# Shaping a nanobody interface for a phage connector protein

The target was a phage gp6-like head-tail connector protein from Gammaproteobacteria: MSDYITLDLAKSHLRVLHARDDSYIELLIKAALKAVRNYIDRDFAEVQLKWGVPSDVLPEDLIFAALLIIGDMYQNRAAQTDAALFINIACERLMGPYVKKGVK

The starting binder was a nanobody of 117 residues: QLQLVESGGGLVQAGGSMRLSCAASGSVTYYISGWHRQAPGKQRELVAAILDEGIFNDDSVKGRFTISRDNTKNTVYLQMNSLKVEDTAVYYCARLVLSPEWYERYWGQGTQVTVSS

Co-folded model of the target and the binder:
Amino acid sequence: MSDYITLDLAKSHLRVLHARDDSYIELLIKAALKAVRNYIDRDFAEVQLKWGVPSDVLPEDLIFAALLIIGDMYQNRAAQTDAALFINIACERLMGPYVKKGVK
Amino acid sequence: QLQLVESGGGLVQAGGSMRLSCAASGSVTYYISGWHRQAPGKQRELVAAILDEGIFNDDSVKGRFTISRDNTKNTVYLQMNSLKVEDTAVYYCARLVLSPEWYERYWGQGTQVTVSS
Repeated sequence: MSDYITLDLAKSHLRVLHARDDSYIELLIKAALKAVRNYIDRDFAEVQLKWGVPSDVLPEDLIFAALLIIGDMYQNRAAQTDAALFINIACERLMGPYVKKGVK
Repeated sequence: QLQLVESGGGLVQAGGSMRLSCAASGSVTYYISGWHRQAPGKQRELVAAILDEGIFNDDSVKGRFTISRDNTKNTVYLQMNSLKVEDTAVYYCARLVLSPEWYERYWGQGTQVTVSS
């Protein structure tokens, strides 16, 4: 099982010291990585090959984008939700270089 | 464009059971399916969430509520057992998706669950 973002890393990013939300944060890690993969429209194996990183690693830009997504989802889990524009811009700048361009 | 339709709510006596369903239509990429509830005068709160085989339940409902899904029917369920008067609320299903502009939360219309003593 690939573990690009550990629970400890995510909790450190979130500044969460208790364990009560550990299972929720694990769901957020999976969701954030899926969001990154879907946004760039590339399998992570392709990213690893094309950008020359080991198979258990992603470029730091993509890790930071996922952490920002985790942060937004964790802080806004009460569903007030359209503060997304701020995070969207930062995520787009981090993920943009990896996006698969459409071909005509 | 994602549409979520809840069903299964209603009136039930304390100690009883109820199953909520949330059917989704449309083709979207989504990440977390969840159930939230909002009691009168309170903020909407996350009750349970599911992504793949991973499950979260809020402490207030652990051991009593079970979230599950059927991907062939694009439907998420909330099985609620041992219901308490405090569980009375409007229950909303939600999906988090990444859109071209931003990730978005999509909500159903809500279904009332009323637990009588």

The site was largely helical. Target Tyr24, Leu27, Lys30, Ala31 and Lys34 met mainly the nanobody's second binding loop, CDR2, while target Asp72, Met73, Asn76 and Ile87 met the third, CDR3. Residues are numbered sequentially along each chain, without an antibody numbering scheme. All structures and binding effects here were computed, and none was measured. Every change was made in the binder, and each candidate was compared with the running best, initially the starting design.

## 1. Positions 54 and 102

Changing glycine 54 to phenylalanine and tryptophan 102 to glycine was predicted to weaken binding. Gly54 in CDR2 had grazed target Leu27 and Lys30, and Trp102 in CDR3 had rested against target Ile87. The candidate could not be placed reliably on the target. Added bulk at one position or lost packing at the other could have been responsible.

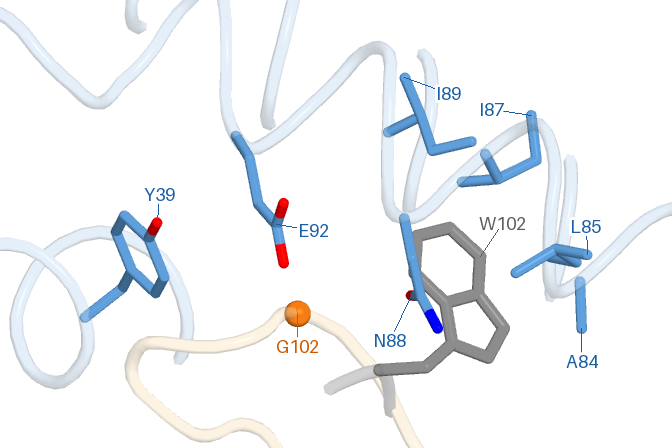
Tryptophan 102 (gray) to glycine (orange) is shown with target residues in blue, including Tyr39, Ile87 and Asn88. These views use one predicted model apiece and draw its polar contacts as dashes; the description keeps to bonds found in a majority of the models.

## 2. Position 103

With tyrosine 103 changed to valine, the candidate scored below the running best. This CDR3 tyrosine had hydrogen-bonded to target Asp72 and packed against both it and Met73. No dependable complex emerged, but valine lacks the hydroxyl and the reach of the ring, so it probably could not replace those interactions.

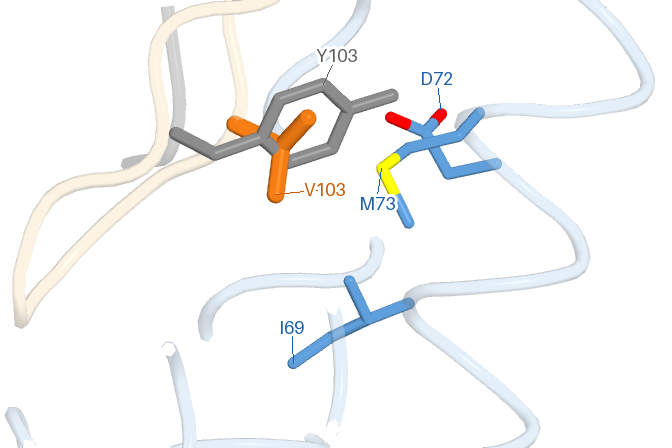
Tyrosine 103 to valine appears beside target Ile69, Asp72 and Met73.

## 3. Position 56

The change of phenylalanine 56 to tyrosine was predicted to be tolerated, with no clear gain, and was not kept. Either ring at this CDR2 position lay against target Tyr24, suggesting that the extra hydroxyl added little.

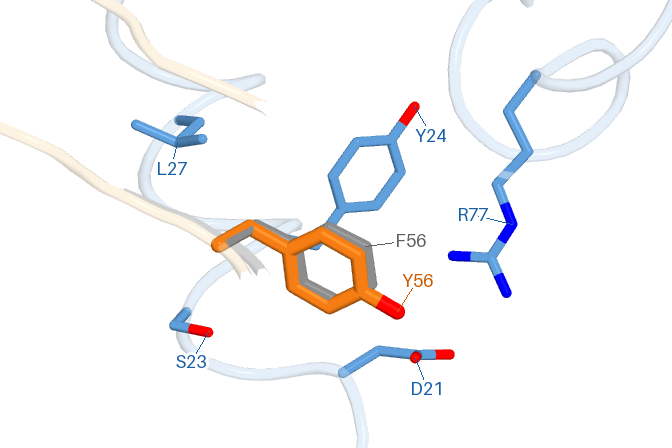
Phenylalanine 56 to tyrosine is drawn with target Ser23, Tyr24 and Leu27.

## 4. Position 53

Converting glutamate 53 to tryptophan was predicted to diminish binding. Glu53 in CDR2 had only brushed target Lys30, and the candidate's placement was uncertain. So slight a contact explains little, although a negative charge may suit the neighborhood of a lysine better than a bulky ring does.

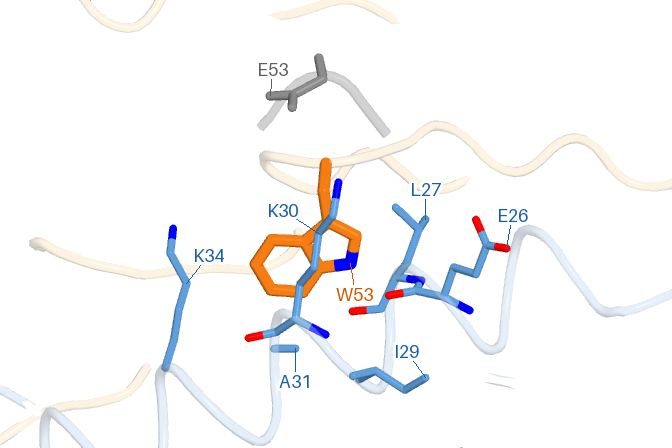
Glutamate 53 to tryptophan is overlaid on the earlier design's pose, near target Glu26, Leu27 and Lys30.

## 5. Positions 102 and 103

Together, tryptophan 102 to leucine and tyrosine 103 to lysine were predicted to be damaging. The original rings had covered target Ile87, Asp72 and Met73, and without them no convincing binding arrangement was found. Lysine could in principle pair with target Asp72, but that possibility apparently did not compensate for losing both aromatic side chains.

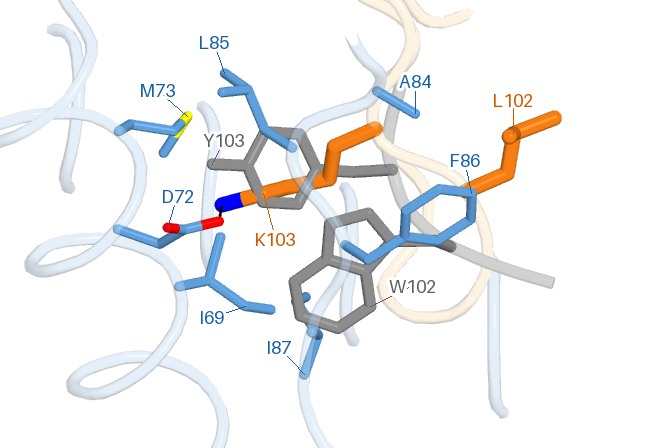
Tryptophan 102 to leucine and tyrosine 103 to lysine are shown with target Asp72, Met73 and Ile87.

## 6. Position 29

Changing threonine 29 to leucine left predicted binding about the same, so threonine stayed. Neither residue at this position in the first binding loop, CDR1, made a persistent target contact, which probably explains the indifference.

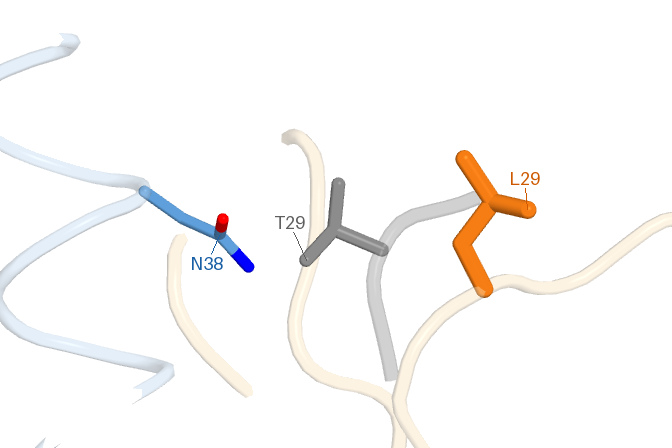
Threonine 29 to leucine is pictured with target Asn38.

## 7. Positions 55 and 103

The candidate combining isoleucine 55 to aspartate with tyrosine 103 to arginine was predicted to bind more weakly. Ile55 in CDR2 had lightly touched target Ser23 and Leu27, while Tyr103 had engaged target Asp72 and Met73. The new contacts could not be established. Although the effects were not separated, arginine, like lysine, gave no sign that a positive charge could stand in for the tyrosine.

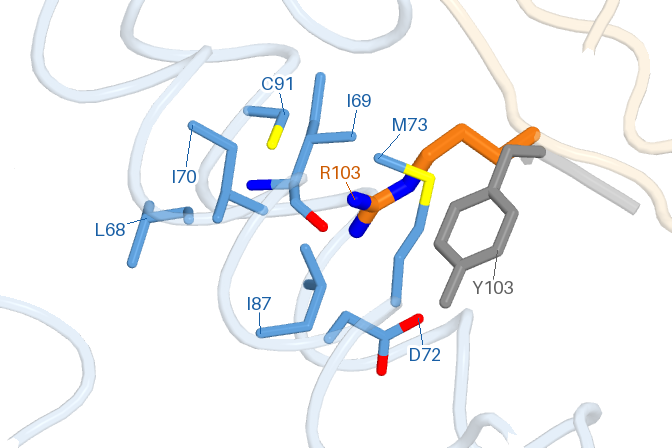
Tyrosine 103 to arginine is superimposed on the earlier design's pose, beside target Ile69, Asp72 and Met73.

## 8. Positions 56 and 98

Pairing phenylalanine 56 to leucine with leucine 98 to tryptophan gave a candidate that scored below the running best. Phe56 had leaned on target Tyr24, whereas Leu98 in CDR3 had no lasting partner. With no trustworthy model of the complex, the loss of a ring at 56 and crowding at 98 both remained plausible causes.

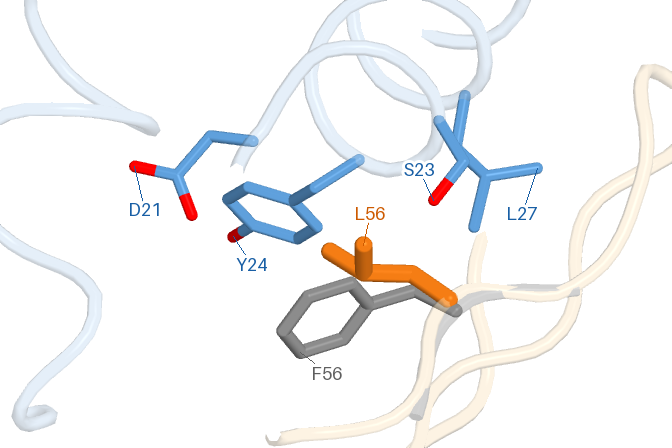
Phenylalanine 56 to leucine is laid over the earlier design's pose, with target Ser23, Tyr24 and Leu27.

## 9. Position 51

Shortening leucine 51 to valine was predicted to weaken binding. This CDR2 leucine had nestled against target Leu27, Lys30 and Ala31, neighbors on one face of a helix. The candidate had no well-defined placement. Valine is shorter and branches closer to the backbone, so it may have fitted that surface poorly.

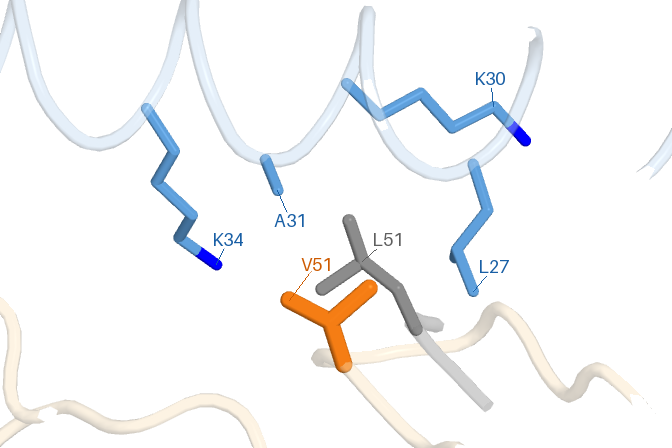
Leucine 51 to valine appears with target Leu27, Lys30, Ala31 and Lys34.

## 10. Position 54

On its own, glycine 54 to tyrosine was predicted to be damaging. The glycine had just reached target Leu27 and Lys30, and the candidate yielded no reliable complex. This part of CDR2 may lack room for a ring, or may need a backbone shape that glycine adopts easily. Either reading also fits the candidate that carried phenylalanine here.

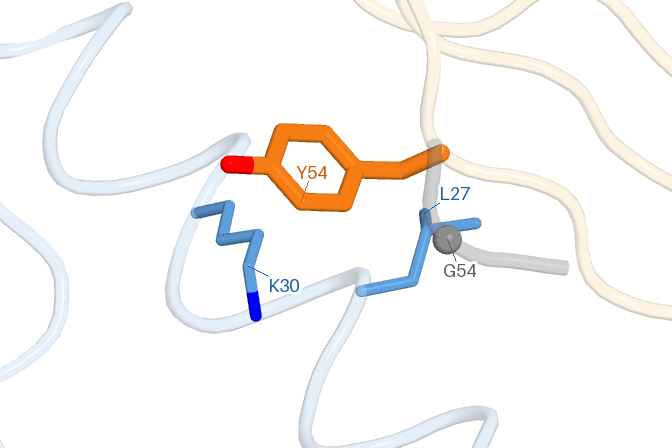
Glycine 54 to tyrosine is drawn beside target Leu27 and Lys30.

## 11. Positions 50 and 105

Changing isoleucine 50 to tyrosine along with arginine 105 to leucine was predicted to diminish binding. Ile50 in CDR2 had skimmed target Leu27, and Arg105 in CDR3 had hydrogen-bonded to the backbone of target Asn76. A leucine side chain cannot donate that bond, but the larger residue at 50 might also have mattered, and the candidate's binding geometry remained unresolved.

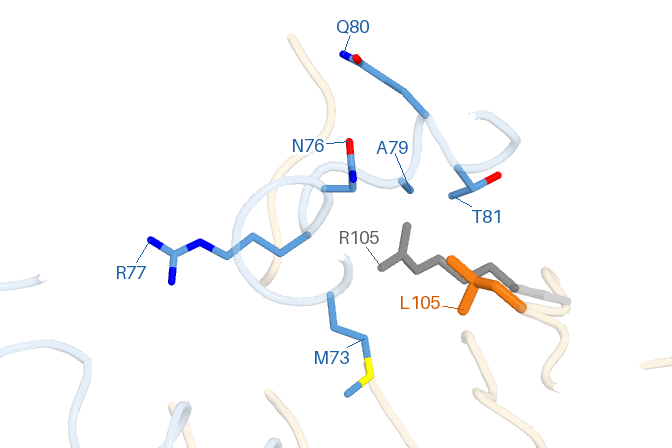
Arginine 105 to leucine is overlaid on the earlier design's pose, near target Met73, Asn76 and Arg77.

## 12. Position 56

Converting phenylalanine 56 to histidine was predicted to strengthen binding, and this candidate became the running best. Histidine preserved the packing against target Tyr24, extended it to Ser23, and formed hydrogen bonds to Ser23 and the backbone of Tyr24. Its compact ring carries polar nitrogens, which apparently reached partners that tyrosine's distant hydroxyl had not. Elsewhere, binder Ile32, Gln43 and Trp102 gained packing against target Leu27, Gln80 and Ile69, respectively.

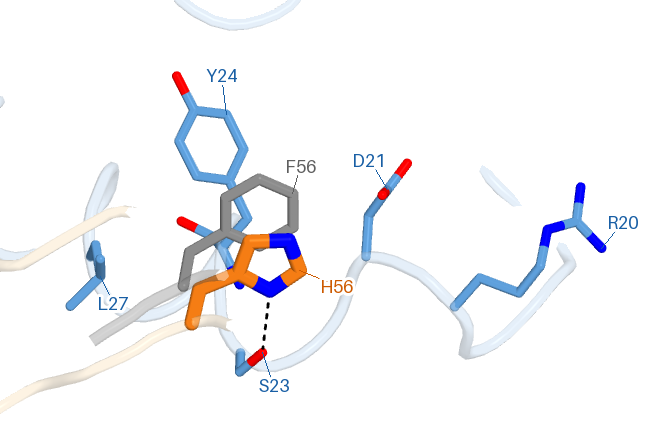
Phenylalanine 56 to histidine is shown with target Asp21, Ser23, Tyr24 and Leu27.

## 13. Positions 96 and 98

With leucine 96 changed to valine and leucine 98 to isoleucine, the candidate scored above the running best, and both CDR3 changes joined His56. Leu96 had packed against target Met73, which valine only grazed. Conversely, Leu98 had merely brushed target Asn38, whereas isoleucine settled against target Lys34 and Ala35.

Binder Arg44 also gained packing with target Gln80, while binder Ile32 lost its packing with target Leu27 and binder Asp52 its salt bridge to target Lys34. The new helix contact may have outweighed these losses, but neither change was tested alone.

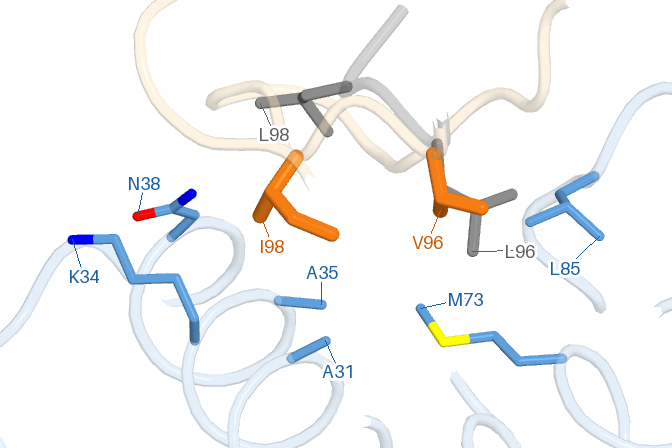
Leucine 96 to valine and leucine 98 to isoleucine appear with target Lys34, Ala35, Asn38 and Met73.

## 14. Position 100

Changing proline 100 to asparagine was predicted to boost binding greatly, and the change was carried forward. Proline had made glancing contact with target Asn38 and Tyr39, and asparagine only brushed Asn38. Binder Ile32 shifted its packing from target Ala31 to Leu27, and binder Arg44 no longer packed against target Gln80. These contacts do not explain so large a gain. Removing proline's backbone constraint may have let CDR3 sit more favorably.

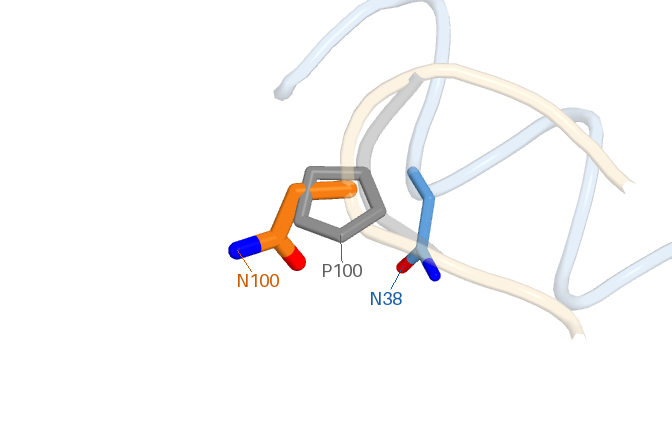
Proline 100 to asparagine is pictured beside target Asn38.

## 15. Position 51

After a change of leucine 51 to isoleucine, the nanobody was predicted to bind far more weakly than the running best. Leucine had fitted against target Leu27, Lys30 and Ala31, but its isomer gave no credible complex. Isoleucine, like valine, branches at the beta carbon, so both results suggest that shape mattered here beyond hydrophobicity.

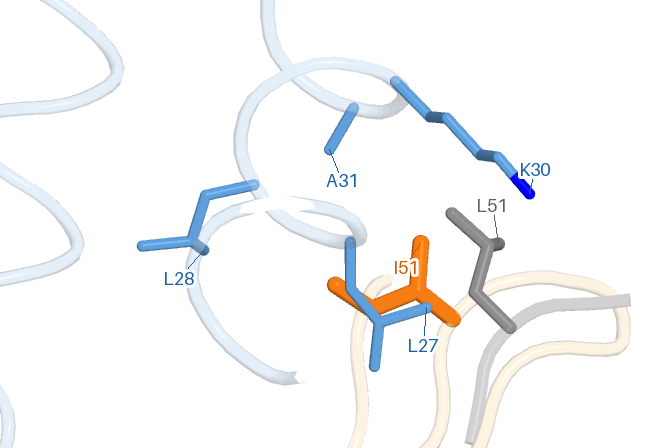
Leucine 51 to isoleucine is drawn with target Leu27, Leu28, Lys30 and Ala31.

## 16. Position 100

The change of asparagine 100 to tyrosine scored below the running best. The light touch on target Asn38 disappeared, tyrosine found no stable partner, and binder Arg105 lost a hydrogen bond it had by then formed to the backbone of target Met73. The large ring may have disturbed the seating of CDR3.

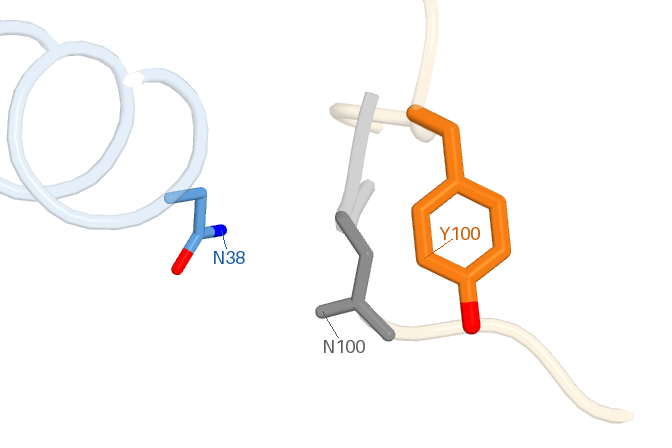
Asparagine 100 to tyrosine is shown with target Asn38.

## The resulting design

Candidate 14 was the best overall and was predicted to bind far more tightly than the start. It carried phenylalanine 56 to histidine, leucine 96 to valine, leucine 98 to isoleucine and proline 100 to asparagine.

Its sequence was: QLQLVESGGGLVQAGGSMRLSCAASGSVTYYISGWHRQAPGKQRELVAAILDEGIHNDDSVKGRFTISRDNTKNTVYLQMNSLKVEDTAVYYCARVVISNEWYERYWGQGTQVTVSS

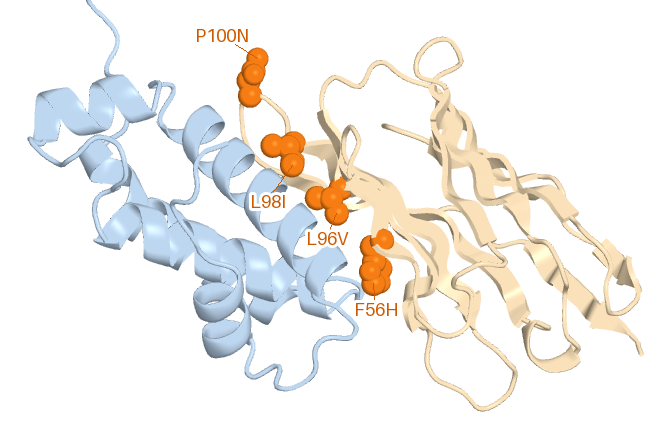
The whole final complex is shown with the target in pale blue, the binder in pale orange and side chains that differ from the start as orange spheres.

## What this target wants from a binder

Along the target surface from Ser23 to Ala35, the predictions favored closely fitted packing with well-placed polar groups. Leucine at binder position 51 suited target Leu27, Lys30 and Ala31, and histidine at 56 combined packing against target Tyr24 with a hydrogen bond to Ser23. Binder Ile98, favored together with Val96, covered target Lys34 and Ala35. In the final model, binder Asp52 also formed a salt bridge with target Lys30.

In the rest of CDR3, the predictions favored tyrosine at 103, packed against target Ile69, Asp72 and Met73 and hydrogen-bonded to Asp72, and asparagine over proline or tyrosine at 100. Binder Trp102 finally lay against target Tyr39, Ile69, Cys91 and Met95 and hydrogen-bonded to Asn88, while binder Arg105 hydrogen-bonded to target Asn76 and the Met73 backbone. This suggests keeping a large aromatic and a long hydrogen-bond donor there, although neither was changed alone.

The predictions argued against beta-branched residues at binder position 51, bulky rings at 53 or 54, and giving up the tyrosine at 103.